Scientist: The target is a MarR family DNA-binding transcriptional regulator from Alphaproteobacteria, or possibly one domain of it.

Target sequence: MVPEERLIQWMEALEAYARDWDKVFEGHPHYFTQEYWYLFVGVVTSAWEGRSLTINAACQMMKTGSARTREDRLKKAVQDGYLLKVRSESDRRTTYVMPSEMLESKIRGHLERTYLRTAEAFLPHQKNGQA

Starting 94-residue minibinder: GFDALAKVFIAKALEIVEEDEDKEVAREKVKELIDVLENDDLDDDEKIEELQKAANKIMDEVPPDEFKSLRLIAFMAMHFGIFYLAYEEAEKNQ

Co-folded model of the target and the binder:
Amino acid sequence: MVPEERLIQWMEALEAYARDWDKVFEGHPHYFTQEYWYLFVGVVTSAWEGRSLTINAACQMMKTGSARTREDRLKKAVQDGYLLKVRSESDRRTTYVMPSEMLESKIRGHLERTYLRTAEAFLPHQKNGQA
Amino acid sequence: GFDALAKVFIAKALEIVEEDEDKEVAREKVKELIDVLENDDLDDDEKIEELQKAANKIMDEVPPDEFKSLRLIAFMAMHFGIFYLAYEEAEKNQ
């Protein structure tokens, strides 16, 4: 049986996670969805790994929505300056999706803050320096 | 497990919803999320899926700047499944 305090700590971690995403996109509340989290985190982490994503591959990061809905989400993010469409110099028919520097910075900060906060909330053995 | 975490989520959502100015509308929409979690005809995976659908509906229907606390609750609801899985994994490592 899990103590109620641990369950409360987990819900407080979830709340802090949600409030951080809201603050990261303050003034742009339509990005406050899980589908944009998938898109932005997927594009940023792909860029960190040195992978070039086509428009279709970027849309496939999202879990829900028709092809048109996913394309509209991506289009909006490009219009707002979070994502960049970059045409391949060697193949004009290929367009890649890259994060802007601003988006990369926002996602990095979000992940660093929320990962550390989640680990602190529920890992007493790790908090004691064990790994 | 799932049911215990869902009860704590419901309590937290009911606390947060009181921060919105139009509380009656916000409470009605939070009830839609609660009804999913309390639906005994759904298993845990079905509850997670239906919770995401209900939360997405709220995000689509609600004006972005009018119901900040409700939108926060919906975002938490969308991530509930991920946090439940992380919670279960952490319990295995104890």

Where do they meet?

Colleague: Mainly along the target's first helix and the stretch that follows, where hydrophobic side chains lie beside charged ones. The binder faces this site chiefly with helices 1 and 4. Every structure and binding outcome here is computed, not measured. We compare each variant with the reference, the best design so far.

Scientist: The binder's loop residue Asp65 grazes target Pro29, and its Leu72, in helix 4, rests on target Ala18, Arg19 and Phe32. Is D65I with L72G an improvement?

Colleague: No, a predicted step backward, with no reliable placement. Glycine may cost both packing and helix stability, though either replacement could be responsible.

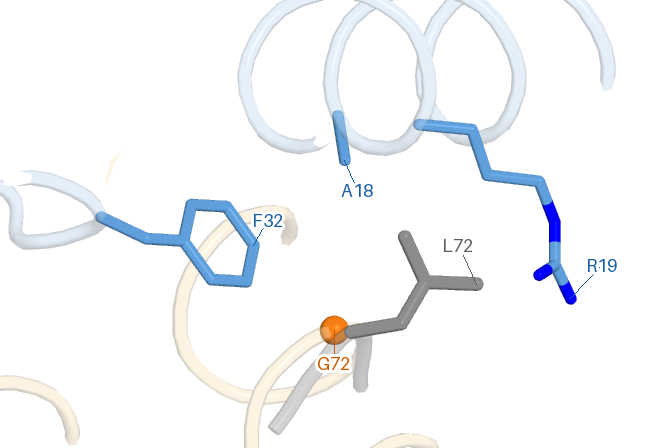
L72G beside target Ala18, Arg19 and Phe32, with the old residue gray, the new orange and the target's residues blue. In every panel, a dashed line is a polar contact in that particular model; the text goes by what most predictions agree on, which may be fewer bonds.

Scientist: Binder Leu5, in helix 1, touches target Leu7 and Met11. In helix 4, Arg71 skims target Pro29 and Phe32, while Phe83 meets target Trp10, Ala13, Leu14 and Tyr17. What happens with L5Q, R71S and F83E?

Colleague: Predicted binding weakens. The glutamine touches target Leu7 and Trp10, the serine Phe32, and the glutamate only Trp10. A charge probably suits that hydrophobic patch poorly.

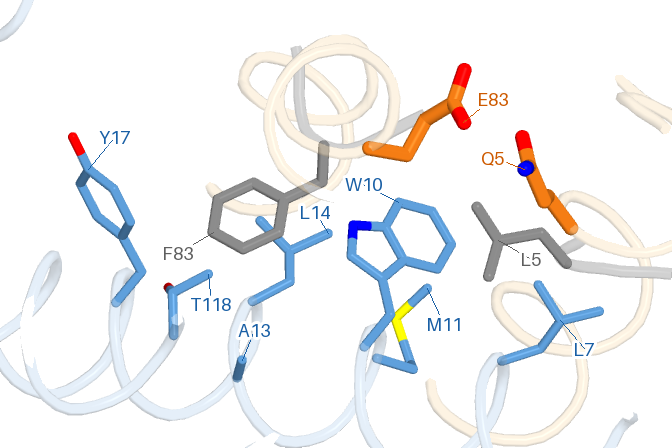
F83E and L5Q near target Leu7, Trp10, Met11, Leu14 and Tyr17.

Scientist: Binder Ile16, in helix 1, lies against target Glu15. Is I16E, with R71F near target Pro29, predicted to beat the reference?

Colleague: No, it falls behind, and its pose is uncertain. Repulsion from target Glu15 is one possible cause.

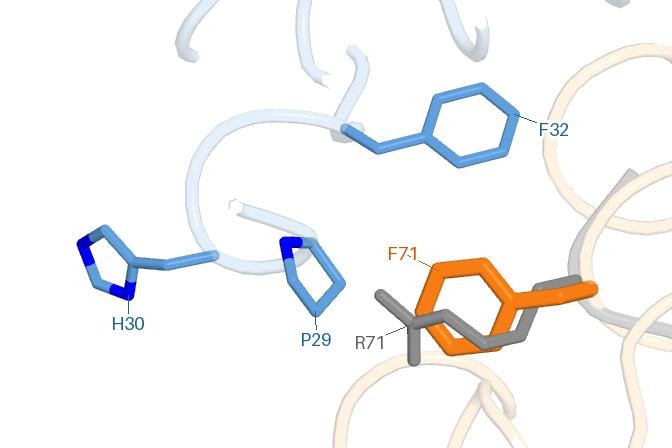
R71F near target Pro29, His30 and Phe32.

Scientist: Binder Ala90, in helix 4, scarcely reaches target Trp10 and Phe122. Verdict on A90L?

Colleague: Beneficial in the prediction, so it becomes the reference. Leucine rests against both rings, probably filling space that alanine leaves empty. Binder Phe83 also gains a backbone hydrogen bond to target Trp10.

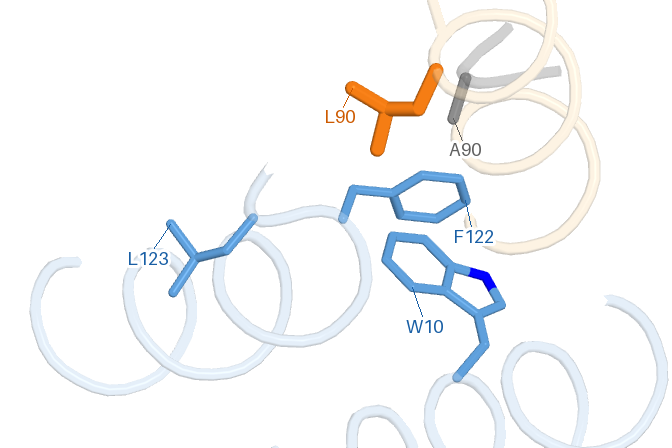
A90L beside target Trp10, Phe122 and Leu123.

Scientist: Binder Arg27, in helix 2, has no steady target contact, Asp65 grazes target Pro29, and Leu90 covers those rings. Do R27E, D65E and L90A improve matters?

Colleague: No, they are a computed step backward. Neither glutamate holds a contact, and alanine keeps target Phe122 but loses Trp10, consistent with leucine's earlier benefit.

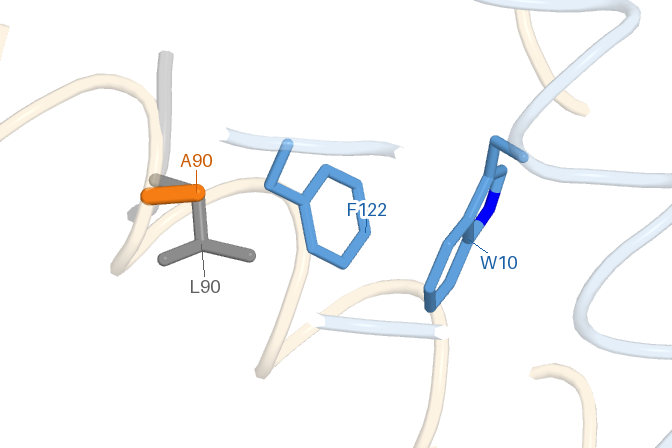
L90A beside target Trp10 and Phe122.

Scientist: Binder Met76, in helix 4, touches target Leu14 and Glu15, and Phe83 sits against target Trp10, Leu14 and Tyr17. What happens with M76Q and F83Y?

Colleague: Predicted binding gets much weaker, with no dependable pose. Both add polar groups that may be costly to bury.

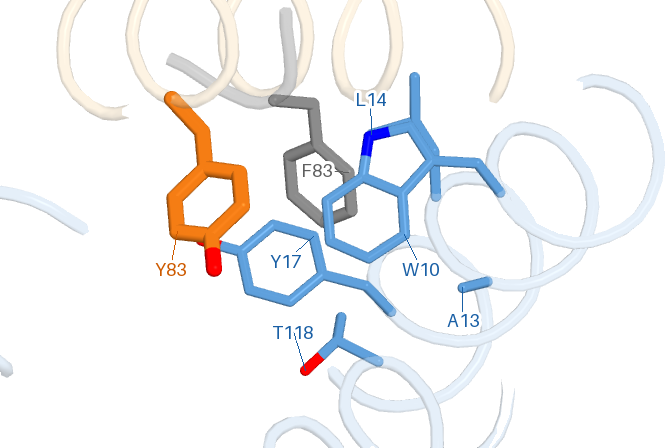
F83Y, laid onto the earlier design's pose, near target Trp10, Leu14 and Tyr17.

Scientist: Binder Val8, in helix 1, meets target Leu7, Ile8 and Met11, and Leu72 meets target Ala18 and Arg19. Are V8L and L72F expected to help?

Colleague: No, they are a large step backward. Bigger side chains may crowd the interface, but there is no trustworthy pose to confirm that.

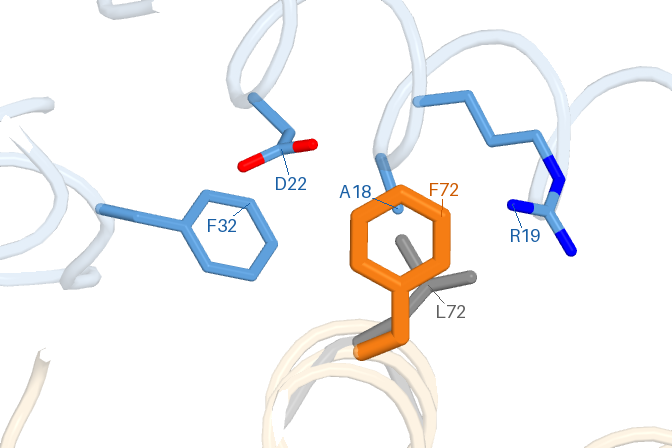
L72F near target Ala18, Arg19, Asp22 and Phe32.

Scientist: In binder helix 4, His79 touches target Tyr17 and Trp37 and hydrogen-bonds to Gln34. Binder Tyr87 contacts target Arg6, Leu7, Trp10 and Phe122. Verdict on H79A with Y87F?

Colleague: Beneficial, as modelled, and both carry forward. Alanine keeps only target Tyr17, while phenylalanine retains tyrosine's partners and adds target Val2. Less polar side chains may suit this surface, though neither replacement is isolated.

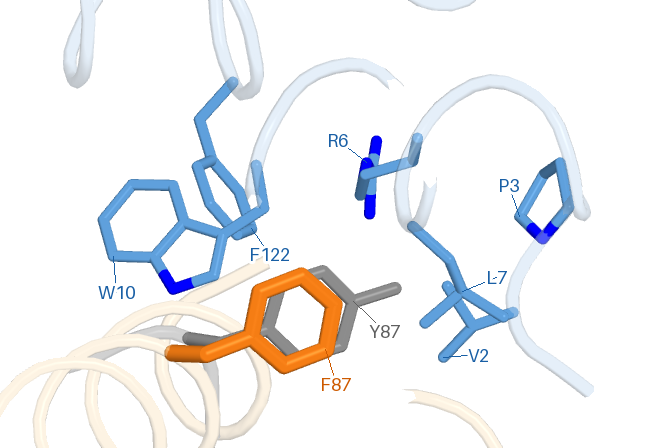
Y87F among target Val2, Arg6, Leu7, Trp10 and Phe122.

Scientist: Binder Met78, in helix 4, leans on target Gln34. Is M78Q an improvement?

Colleague: Yes, a predicted improvement, and it joins the reference. Glutamine keeps that contact and adds a hydrogen bond to the same residue's backbone, which likely explains the gain.

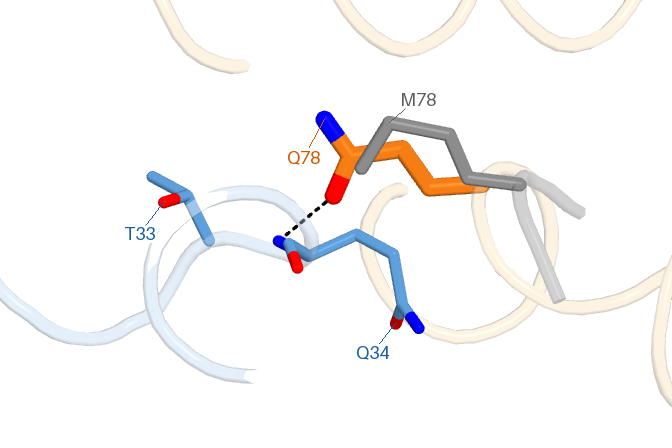
M78Q beside target Thr33 and Gln34.

Scientist: Binder Glu19, in helix 1, forms a salt bridge with target Arg19. Binder Glu91, in helix 4, forms one with target Arg6 and touches Val2 and Phe122. What happens with E19Q and E91L?

Colleague: Predicted binding is roughly unchanged, so the reference stays. Glutamine only brushes target Arg19, and leucine keeps target Val2 and Phe122. The lost bridges may be worth little, or leucine may compensate.

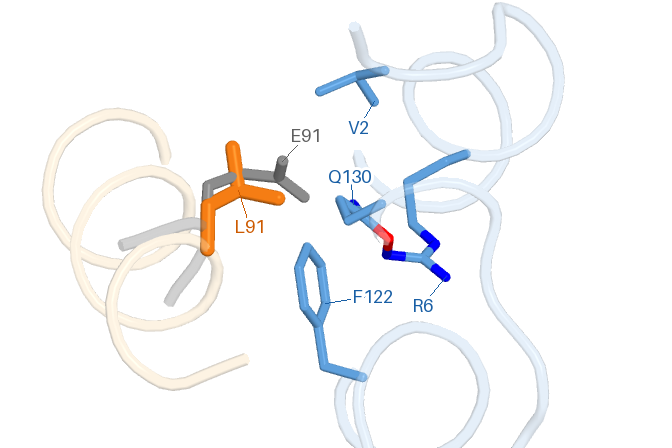
E91L near target Val2, Arg6 and Phe122.

Scientist: Binder Asn56, in helix 3, just reaches target Thr64. Is N56M, with E19R at that bridge to target Arg19, predicted to do better?

Colleague: No, roughly equal, and neither is kept. Methionine grazes target Glu35, Thr64 and Arg73. The new arginine faces a like charge, suggesting that the bridge matters little.

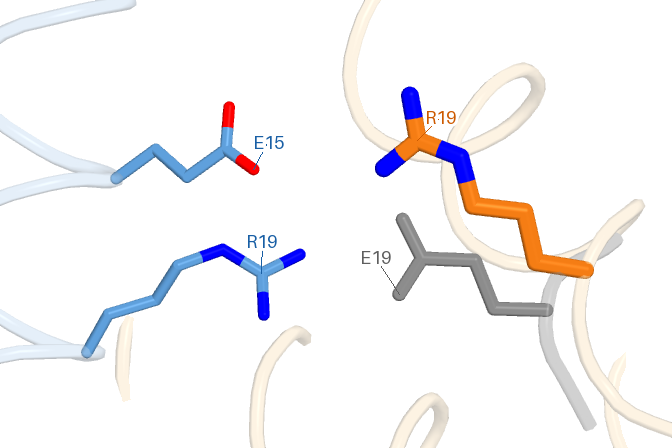
E19R near target Glu15 and Arg19.

Scientist: In binder helix 4, Ser69 has no steady partner, Ile82 touches target Tyr38, and Glu91 still pairs with target Arg6. Verdict on S69K, I82L and E91L?

Colleague: Beneficial by prediction, and all three are kept. Binder Lys69 makes no steady contact, Leu82 meets target Trp37, and Leu91 meets target Val2 and Phe122. Binder Arg71 gains a hydrogen bond to target Pro29's backbone. Since E91L also appears in a neutral variant, the other changes may matter, but the credit is unresolved.

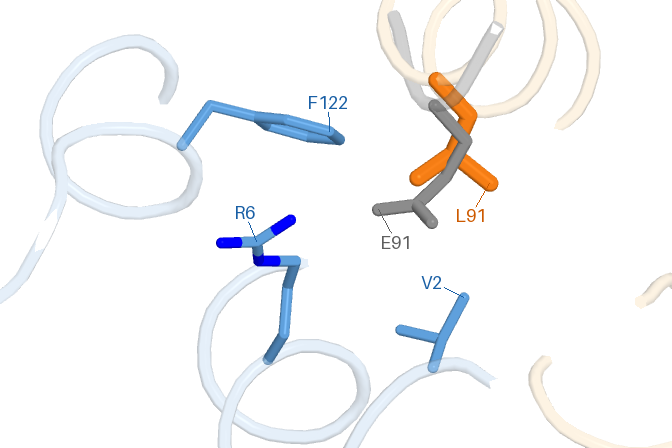
E91L beside target Val2, Arg6 and Phe122.

Scientist: Binder Ile16 rests on target Glu15, while binder Phe87 and Leu91 share the patch around target Val2 and Phe122. What happens with I16E, F87Y and L91V?

Colleague: Modelled binding weakens greatly. Glutamate sits near target Glu15, tyrosine keeps only target Trp10, and valine has no steady contact. Repulsion and lost packing may both contribute.

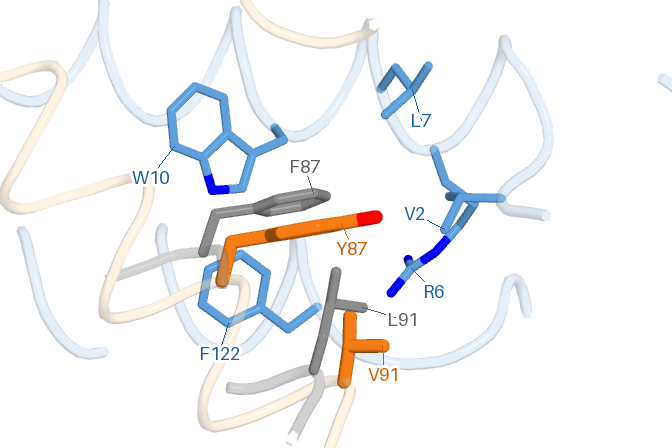
F87Y and L91V near target Val2, Arg6, Leu7, Trp10 and Phe122.

Scientist: Binder Phe80, in helix 4, touches target Met11, and Phe83 spans target Trp10, Ala13, Leu14 and Tyr17. Are F80L and F83L, with I16D beside target Glu15, predicted to help?

Colleague: No, they are a major setback. Both leucines contact only target Leu14, and aspartate puts a like charge near Glu15. Leucine probably cannot cover what the rings do, and repulsion may add to the loss.

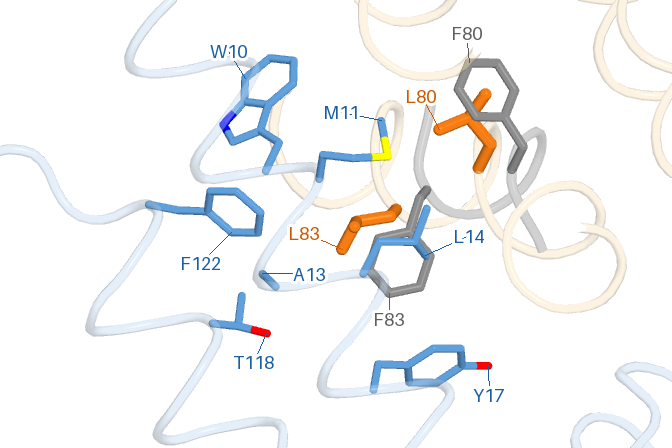
F83L and F80L near target Trp10, Met11, Leu14 and Tyr17.

Scientist: Binder Leu82 lies against target Trp37. Verdict on L82M?

Colleague: Neutral in the prediction, so leucine stays. Methionine keeps target Trp37 and adds Tyr17, but its flexibility may offset the extra contact.

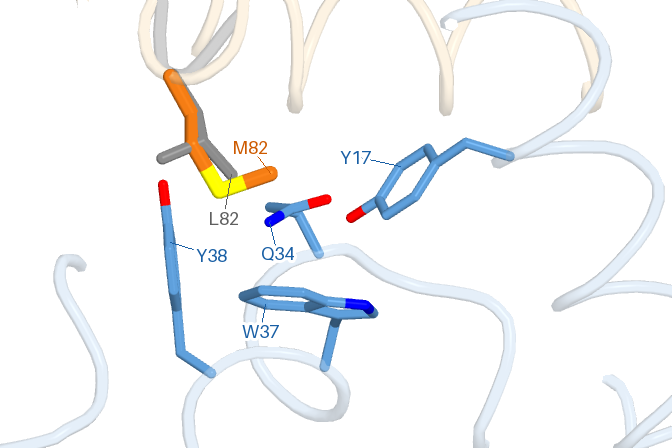
L82M near target Tyr17, Gln34, Trp37 and Tyr38.

Scientist: Binder Gln78 hydrogen-bonds to target Gln34, and binder Phe87 and Leu90 both touch target Trp10 and Phe122. Is the Q78N, F87Y and L90E variant an improvement?

Colleague: No, it is predicted to be far worse. Asparagine touches target Gln34 without the bond, tyrosine keeps only target Leu7 and Trp10, and glutamate merely grazes target Arg6. Shorter reach and added polarity are plausible causes.

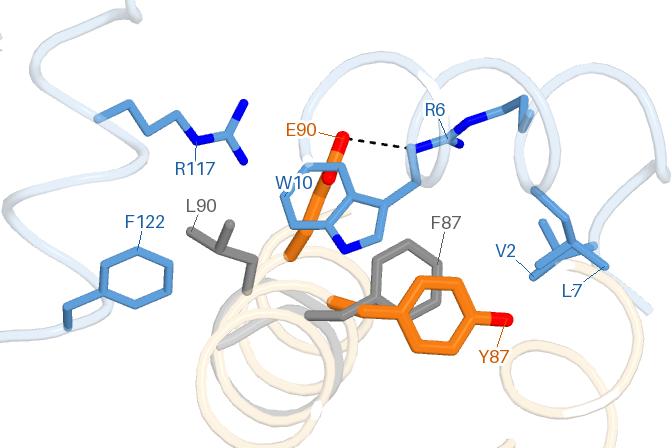
F87Y and L90E near target Arg6, Leu7, Trp10 and Phe122.

Scientist: Binder Phe75, in helix 4, nestles among target Tyr17, Ala18, Trp21, Phe32, Thr33 and Gln34. Binder Ile16 touches target Glu15, and Ala79 target Tyr17. What happens with I16L, F75L and A79V?

Colleague: Expected binding drops sharply. Binder Leu16 and Val79 keep those partners, but Leu75 retains only target Ala18, Trp21 and Phe32. An underfilled pocket is plausible, though the other replacements could contribute.

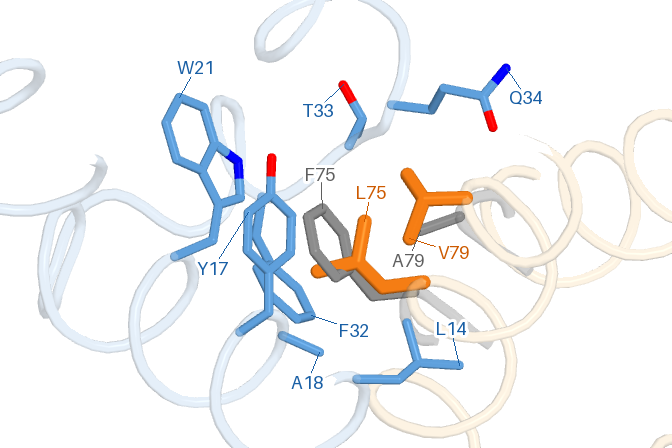
F75L and A79V among target Tyr17, Ala18, Trp21, Phe32 and Gln34.

Scientist: Which design is best overall?

Colleague: The one carrying S69K, M78Q, H79A, I82L, Y87F, A90L and E91L. It is predicted to bind far better than the start, with a confidently modelled interface.

Its sequence: GFDALAKVFIAKALEIVEEDEDKEVAREKVKELIDVLENDDLDDDEKIEELQKAANKIMDEVPPDEFKKLRLIAFMAQAFGLFYLAFEELLKNQ

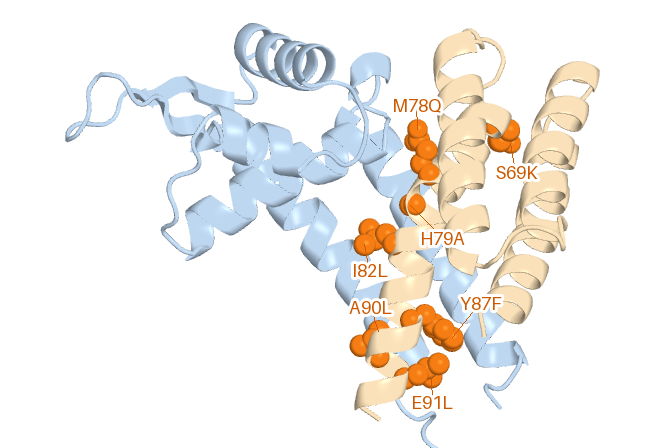
The final complex, with the target pale blue, the binder pale orange and side chains that differ from the start as orange spheres.

Scientist: What does this target want from a binder?

Colleague: The predictions favor a largely hydrophobic face on helix 4. Binder Phe75 fills the pocket by target Trp21 and Phe32, binder Phe80 and Phe83 cover the target's first helix, and binder Phe87, Leu90 and Leu91 cover the patch formed by target Val2, Trp10 and Phe122. The binder's Leu72, Met76, small Ala79 and Leu82 complete that face. From helix 1, Leu5, Val8 and Phe9 surround target Met11, and Lys12 pairs with target Glu15.

The clearest predicted gains, each seen alone, are leucine at binder position 90 and a glutamine at 78 that reaches the target's backbone. The cautions are less certain because they come from combined replacements. On the binder, the predictions disfavor acids at 16, 83 or 90, smaller side chains in place of the phenylalanines, tyrosine at 83 or 87, glycine at 72, and extra bulk at 8 and 72.